# Exploring a nanobody interface with ArdR

The target is the antirestriction protein ArdR from Gammaproteobacteria.

Target sequence: MDNYLKIAQIWRSHQPSDRTAGVVLIWQNKVYGWKDSLRDASHERPGVIAVDADDHIFIAEGGDEQNGAKQWVVVS

Starting nanobody, numbered sequentially rather than by an antibody scheme: EVQLVESGGGLVQAGGSLRLSCAASGSISDIFGMGWYRQAPGKQRVVVASIYALGYTSYSNSVKGRFTISRDNAKNTVYLQMNSLKPEDTAVYYCWLWDLDLDEYWGQGTQVTVSS

All structures and binding effects described here are computed predictions, not measurements.

## 1. Y52G and L100V

The binder's Y52, in CDR2, rests on target W11 and hydrogen-bonds to Q15, while its L100, in CDR3, touches target K30. Given these replacements, predicted binding drops sharply. No reliable pose emerges. Losing the tyrosine ring is a plausible cause, though L100V may contribute. The starting design remains the parent sequence, which changes only when a mutant improves on it.

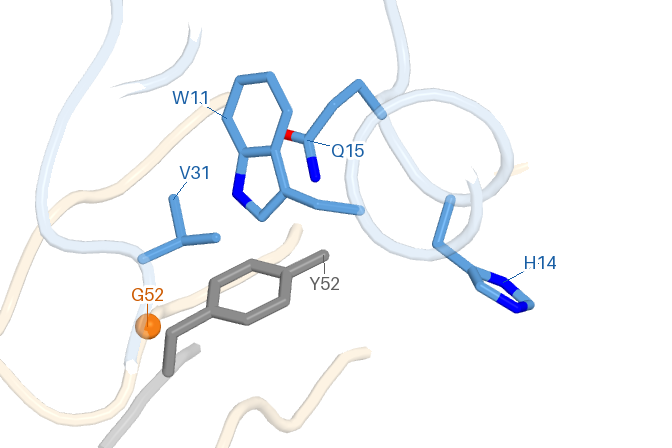
Y52G near target W11, H14 and Q15, with the old side chain gray, the new one orange and target residues blue. Dashes in these pictures mark polar contacts in a single prediction; only those that persist from model to model count as bonds in the text.

## 2. S58N and D99G

Binder S58 hydrogen-bonds to target Q15, whereas binder D99 has no lasting contact. Following these replacements, the target is expected to be bound far worse than by the parent sequence. The binder's placement becomes uncertain. Asparagine may not fit where the small serine does, or glycine may loosen CDR3.

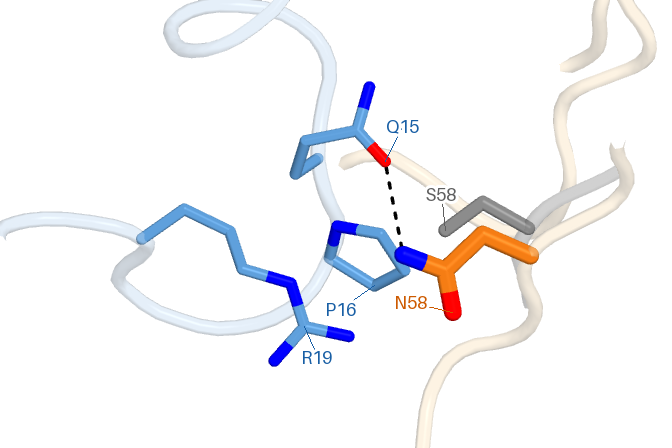
S58N beside target Q15, P16 and R19.

## 3. L54E and G55D

In CDR2, L54 lies against target W27, K30 and Y32, and G55 makes no steady contact. In simulations, this mutant is predicted to bind more favorably than the parent sequence, so both replacements carry forward.

E54 keeps only target Y32, and D55 finds no partner. Elsewhere, binder D30 gains a salt bridge to target K30, and binder A53 gains packing on Y32 and a backbone hydrogen bond with V31. These indirect gains may outweigh the losses, which include binder Y37's hydrogen bond to the backbone of target S13.

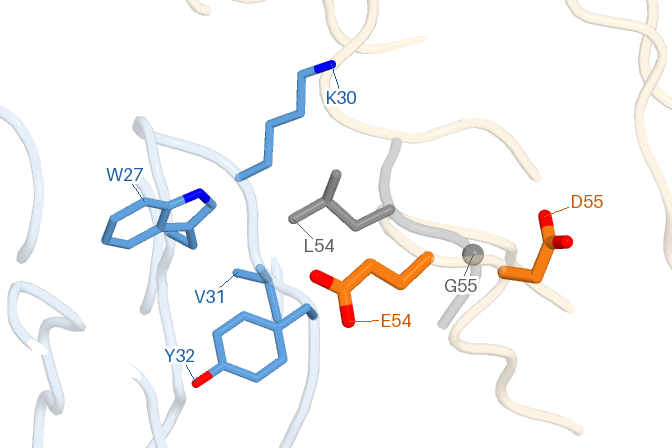
L54E and G55D near target W27, K30, V31 and Y32.

## 4. E54F and L102K

Binder E54 touches target Y32, and binder L102 lies along the target helix at N3, K6, I7 and I10. According to the structural model, the pair increases predicted binding, and this mutant becomes the parent sequence.

F54 reaches both target W27 and Y32, while K102 only grazes K6 and I10. Binder F32 shifts from target I10 and V31 to N29 and K30, and a hydrogen bond to target H14 passes from binder W98 to W96. Aromatic packing at 54 plausibly compensates for the thinner helix contact.

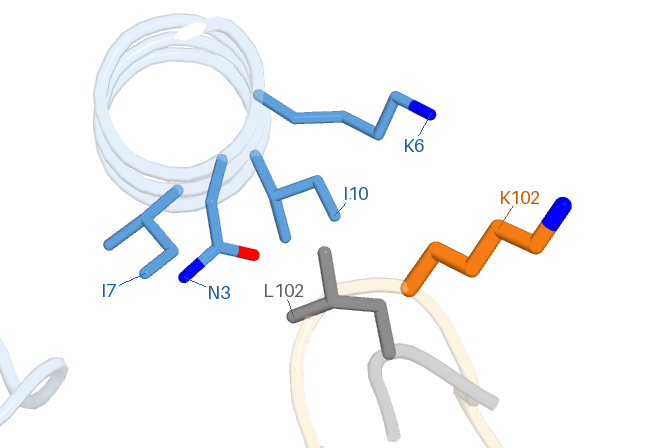
L102K alongside target N3, K6, I7 and I10.

## 5. D30W, F54L and Y59L

Binder D30 pairs with target K30, F54 sits on target W27 and Y32, and Y59 brushes target P16. This form is predicted to grip the target much less tightly. With no dependable pose, the cause is uncertain, but removing both a salt bridge and an aromatic ring could explain it.

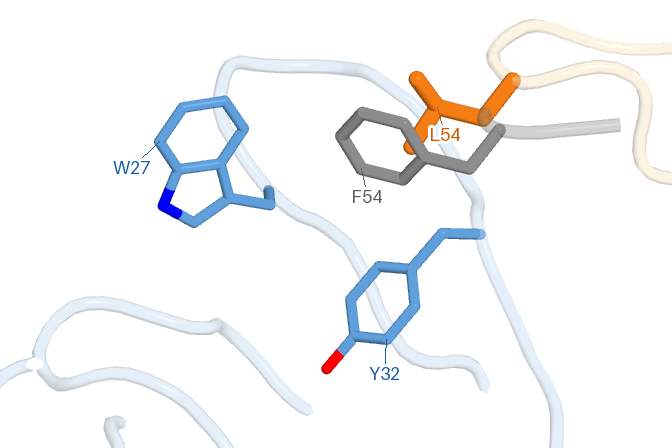
F54L next to target W27 and Y32.

## 6. Y56M and Y59K

Binder Y56 covers target W11, Y32 and G33, and Y59 lightly touches target P16. With these replacements, computed binding falls.

M56 keeps those partners and adds target V31, K59 stays peripheral, and binder S58 picks up target P16. However, binder A53 loses its backbone bond to V31. Flexible methionine may fill the space without holding CDR2 in place as a flat ring does.

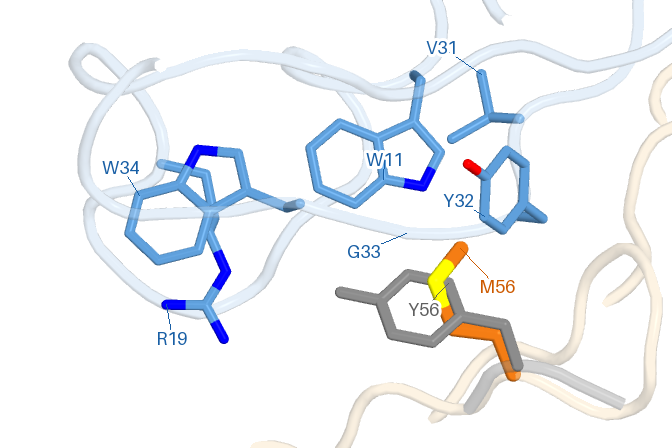
Y56M among target W11, R19, V31, Y32 and G33.

## 7. D30Y and W98M

Binder D30 forms the salt bridge with target K30, and W98 spans target I7, I10 and W11. After both replacements, the target is predicted to be bound far worse than by the parent sequence.

Y30 leans on the lysine but cannot match its charge, and M98 reaches only I10. Binder F32 also trades target N29 and K30 for V31. Lost charge pairing and reduced hydrophobic coverage may both contribute.

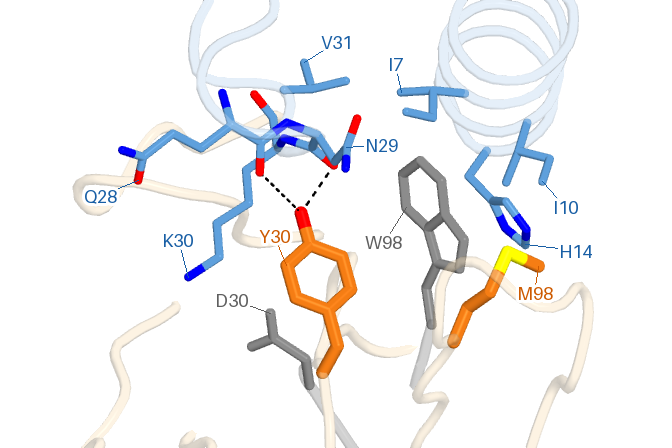
W98M and D30Y with target I7, I10, H14 and K30.

## 8. D30K and I31L

In CDR1, D30 pairs with target K30, which I31 just grazes. In the simulated complex, this mutant is computed to bind far less favorably than the parent sequence.

Neither new residue holds a contact, binder F32 moves toward target W11 and V31, and binder A53 loses its backbone bond. The binder now offers a lysine where the target also has one, so repulsion is a reasonable inference.

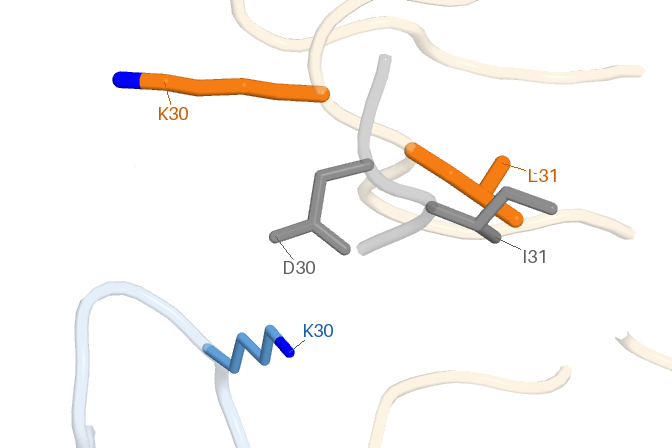
Binder replacements D30K and I31L near target K30.

## 9. F32E, S58Q and E104W

Binder F32 contacts target I7, N29 and K30, while S58 and E104 hydrogen-bond to target Q15 and H14, respectively. The model predicts that these replacements greatly decrease binding.

E32 bonds to the backbone of target V31, Q58 switches to target W11 and R19, and W104 lies on target I10 and H14. Binder W96 loses H14 altogether. The new contacts may not repay the cost of putting a charge in a hydrophobic spot and disturbing the bonds around H14.

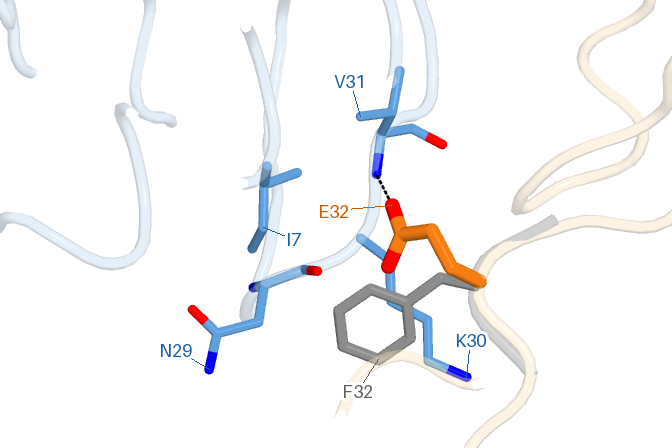
F32E beside target I7, N29, K30 and V31.

## 10. F54L and S58Y

Binder F54 rests against target W27 and Y32, and S58 bonds to target Q15. The resulting binder is expected to hold the target much less tightly. It settles into no convincing pose. Tyrosine may crowd the serine's site, while leucine may cover the aromatic pair less well.

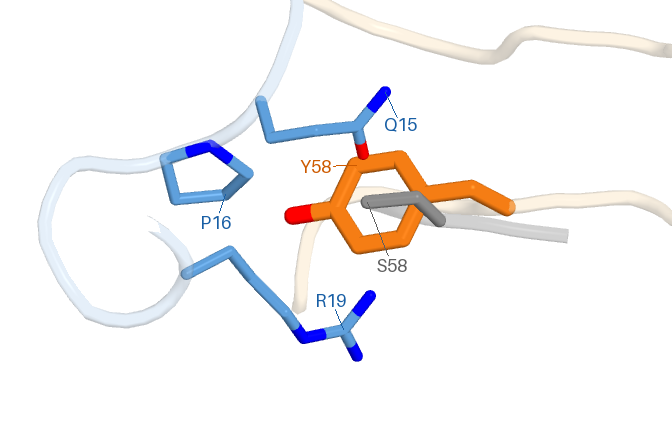
S58Y near target Q15, P16 and R19.

## 11. Y52F, F54L and W98F

Binder Y52 engages target W11 and Q15, F54 meets target W27 and Y32, and W98 covers target I7, I10 and W11. Given these changes, modelled binding drops steeply.

F52 touches target W11 and H14 but lacks the hydroxyl that bonded to Q15. L54 contacts only target K30, F98 shifts to target K6 and I10, and binder A53 loses its backbone bond. Each replacement looks conservative, yet together they suggest that hydrophobicity cannot substitute for shape and hydrogen bonding.

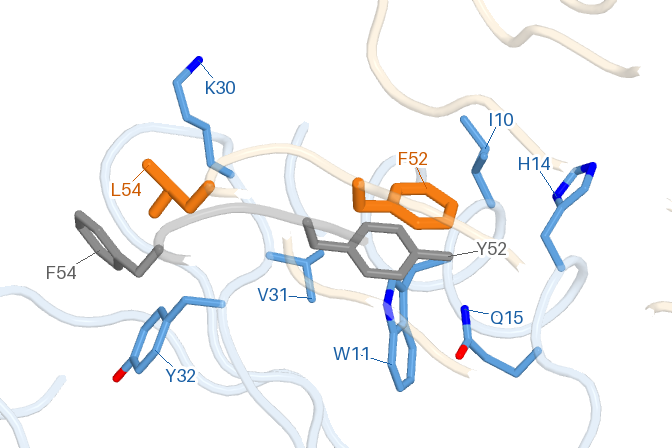
Y52F and F54L with target W11, H14, Q15, K30 and Y32.

## 12. F54L, K102G and E104Q

Binder F54 meets target W27 and Y32, K102 skims target K6 and I10, and E104 bonds to target H14. Following these replacements, the target is predicted to be bound much more weakly than by the parent sequence. No trustworthy pose is available to explain why. Besides the lost ring, glycine could make CDR3 too mobile, and neutral glutamine could be a poorer partner for histidine.

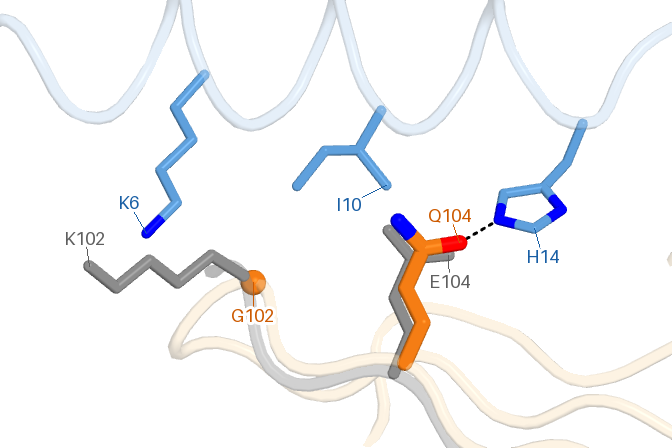
E104Q and K102G near target K6, I10 and H14.

## 13. F54L and K102M

Binder F54 lies on target W27 and Y32, while K102 hardly reaches target K6 and I10. In simulations, this mutant is predicted to bind much less favorably than the parent sequence.

M102 settles against target K6, I7 and I10, but L54 loses W27, and binder W96 loses its hydrogen bond to target H14. Since packing at 102 grows, F54L is the likelier cause, although it is not tested alone.

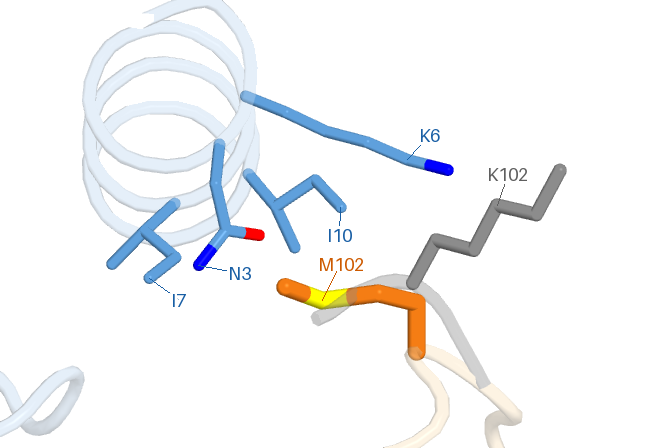
K102M along target N3, K6, I7 and I10.

## 14. Y52F and W98R

Binder Y52 touches target W11 and bonds to Q15, and W98 covers target I7, I10 and W11. According to the model, these replacements strongly decrease expected binding.

F52 gains contact with target H14 but gives up the Q15 bond. R98 retains only I10 and brings its positive charge close to target K6. Repulsion probably adds to the cost of the missing ring and hydroxyl.

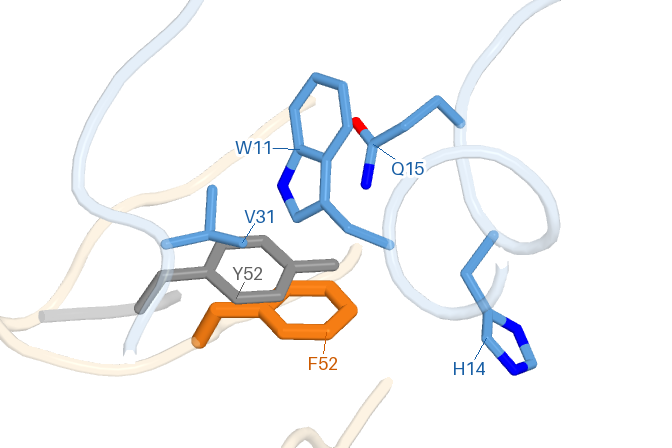
Y52F among target W11, H14, Q15 and V31.

## 15. F54V, Y56N and W98L

Binder F54 contacts target W27 and Y32, Y56 contacts target W11, Y32 and G33, and W98 contacts target I7, I10 and W11. This form's predicted grip is far looser. Its position on the target is unresolved, but exchanging three aromatic side chains for smaller ones probably removes much of the buried surface.

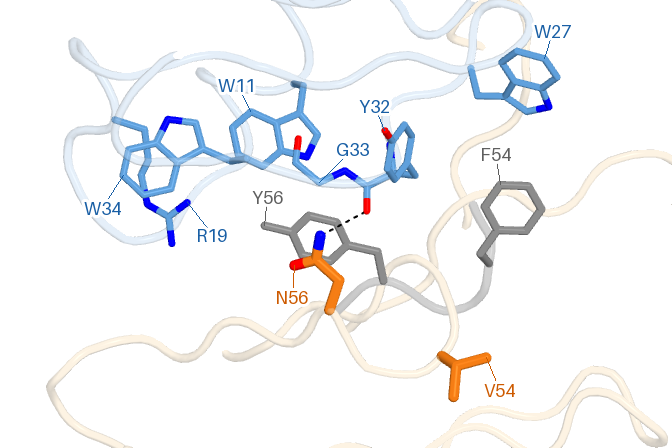
Y56N and F54V near target W11, R19, W27, Y32 and G33.

## 16. D99L, L100E and K102L

In CDR3, D99 and L100 have no persistent target contact, and K102 brushes target K6 and I10. Given these replacements, predicted binding rises, and all three enter the parent sequence.

The restored L102 rests on target K6, while L99 and E100 make no steady contact. Removing a positive charge beside K6 may help. The contacts do not explain what, if anything, the other two replacements add.

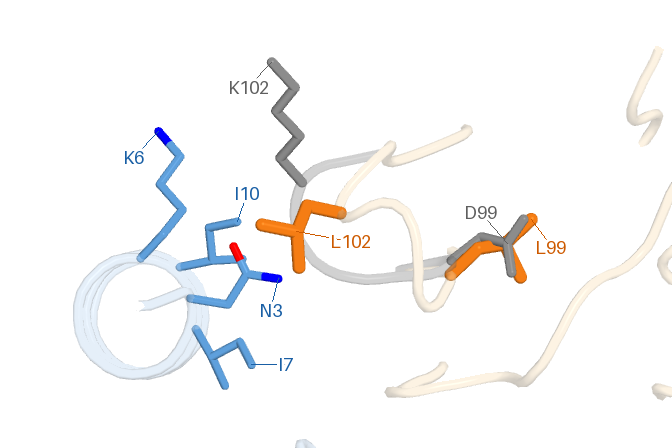
K102L and D99L with target N3, K6, I7 and I10.

## 17. D30G and L102G

Binder D30 pairs with target K30, and L102 leans on target K6. With glycine at both positions, the target is expected to be bound worse than by the parent sequence.

G30 loses the salt bridge, G102 scarcely reaches target I10, and binder E104 loses packing against target H14. Binder E100 now pairs with target K30, which may soften the loss.

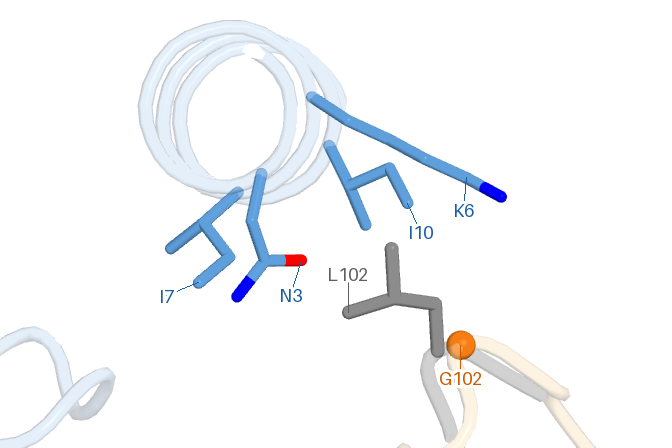
L102G beside target N3, K6, I7 and I10.

## The resulting design and what ArdR favors

Mutant 16 is the best overall, with a confidently modelled interface and far better predicted binding than the start. Its net replacements are L54F, G55D, D99L and L100E.

Final sequence: EVQLVESGGGLVQAGGSLRLSCAASGSISDIFGMGWYRQAPGKQRVVVASIYAFDYTSYSNSVKGRFTISRDNAKNTVYLQMNSLKPEDTAVYYCWLWLEDLDEYWGQGTQVTVSS

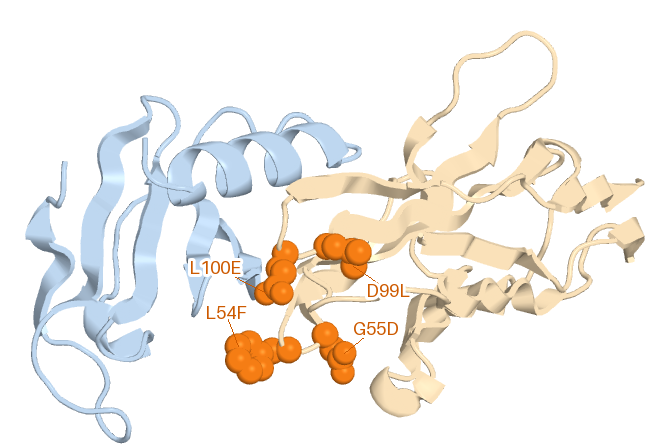
The final complex, with the target pale blue, the binder pale orange and side chains that differ from the start as orange spheres.

The predictions favor an aromatic core on the binder: F54 against target W27 and Y32, Y56 across W11, Y32 and G33, Y52 on W11, and W98 over I7, I10 and W11. Binder F32 extends this surface to target I7, N29 and K30. Because every mutant combines replacements, these individual preferences remain inferences.

Around that core, the favored design pairs an acidic D30 with target K30, offers the hydroxyls of Y52 and S58 to target Q15, and keeps A53's backbone bond to target V31. Binder Y37, W96, E104 and W106 surround target H14, and leucine at 102 suits the edge near target K6.

The predictions argue against shrinking the core aromatics, enlarging S58, putting glycine at contact positions, or adding positive charge near target K30 or at position 98. Extra contacts alone are a poor guide, since several mutants gain them and are still predicted to bind worse.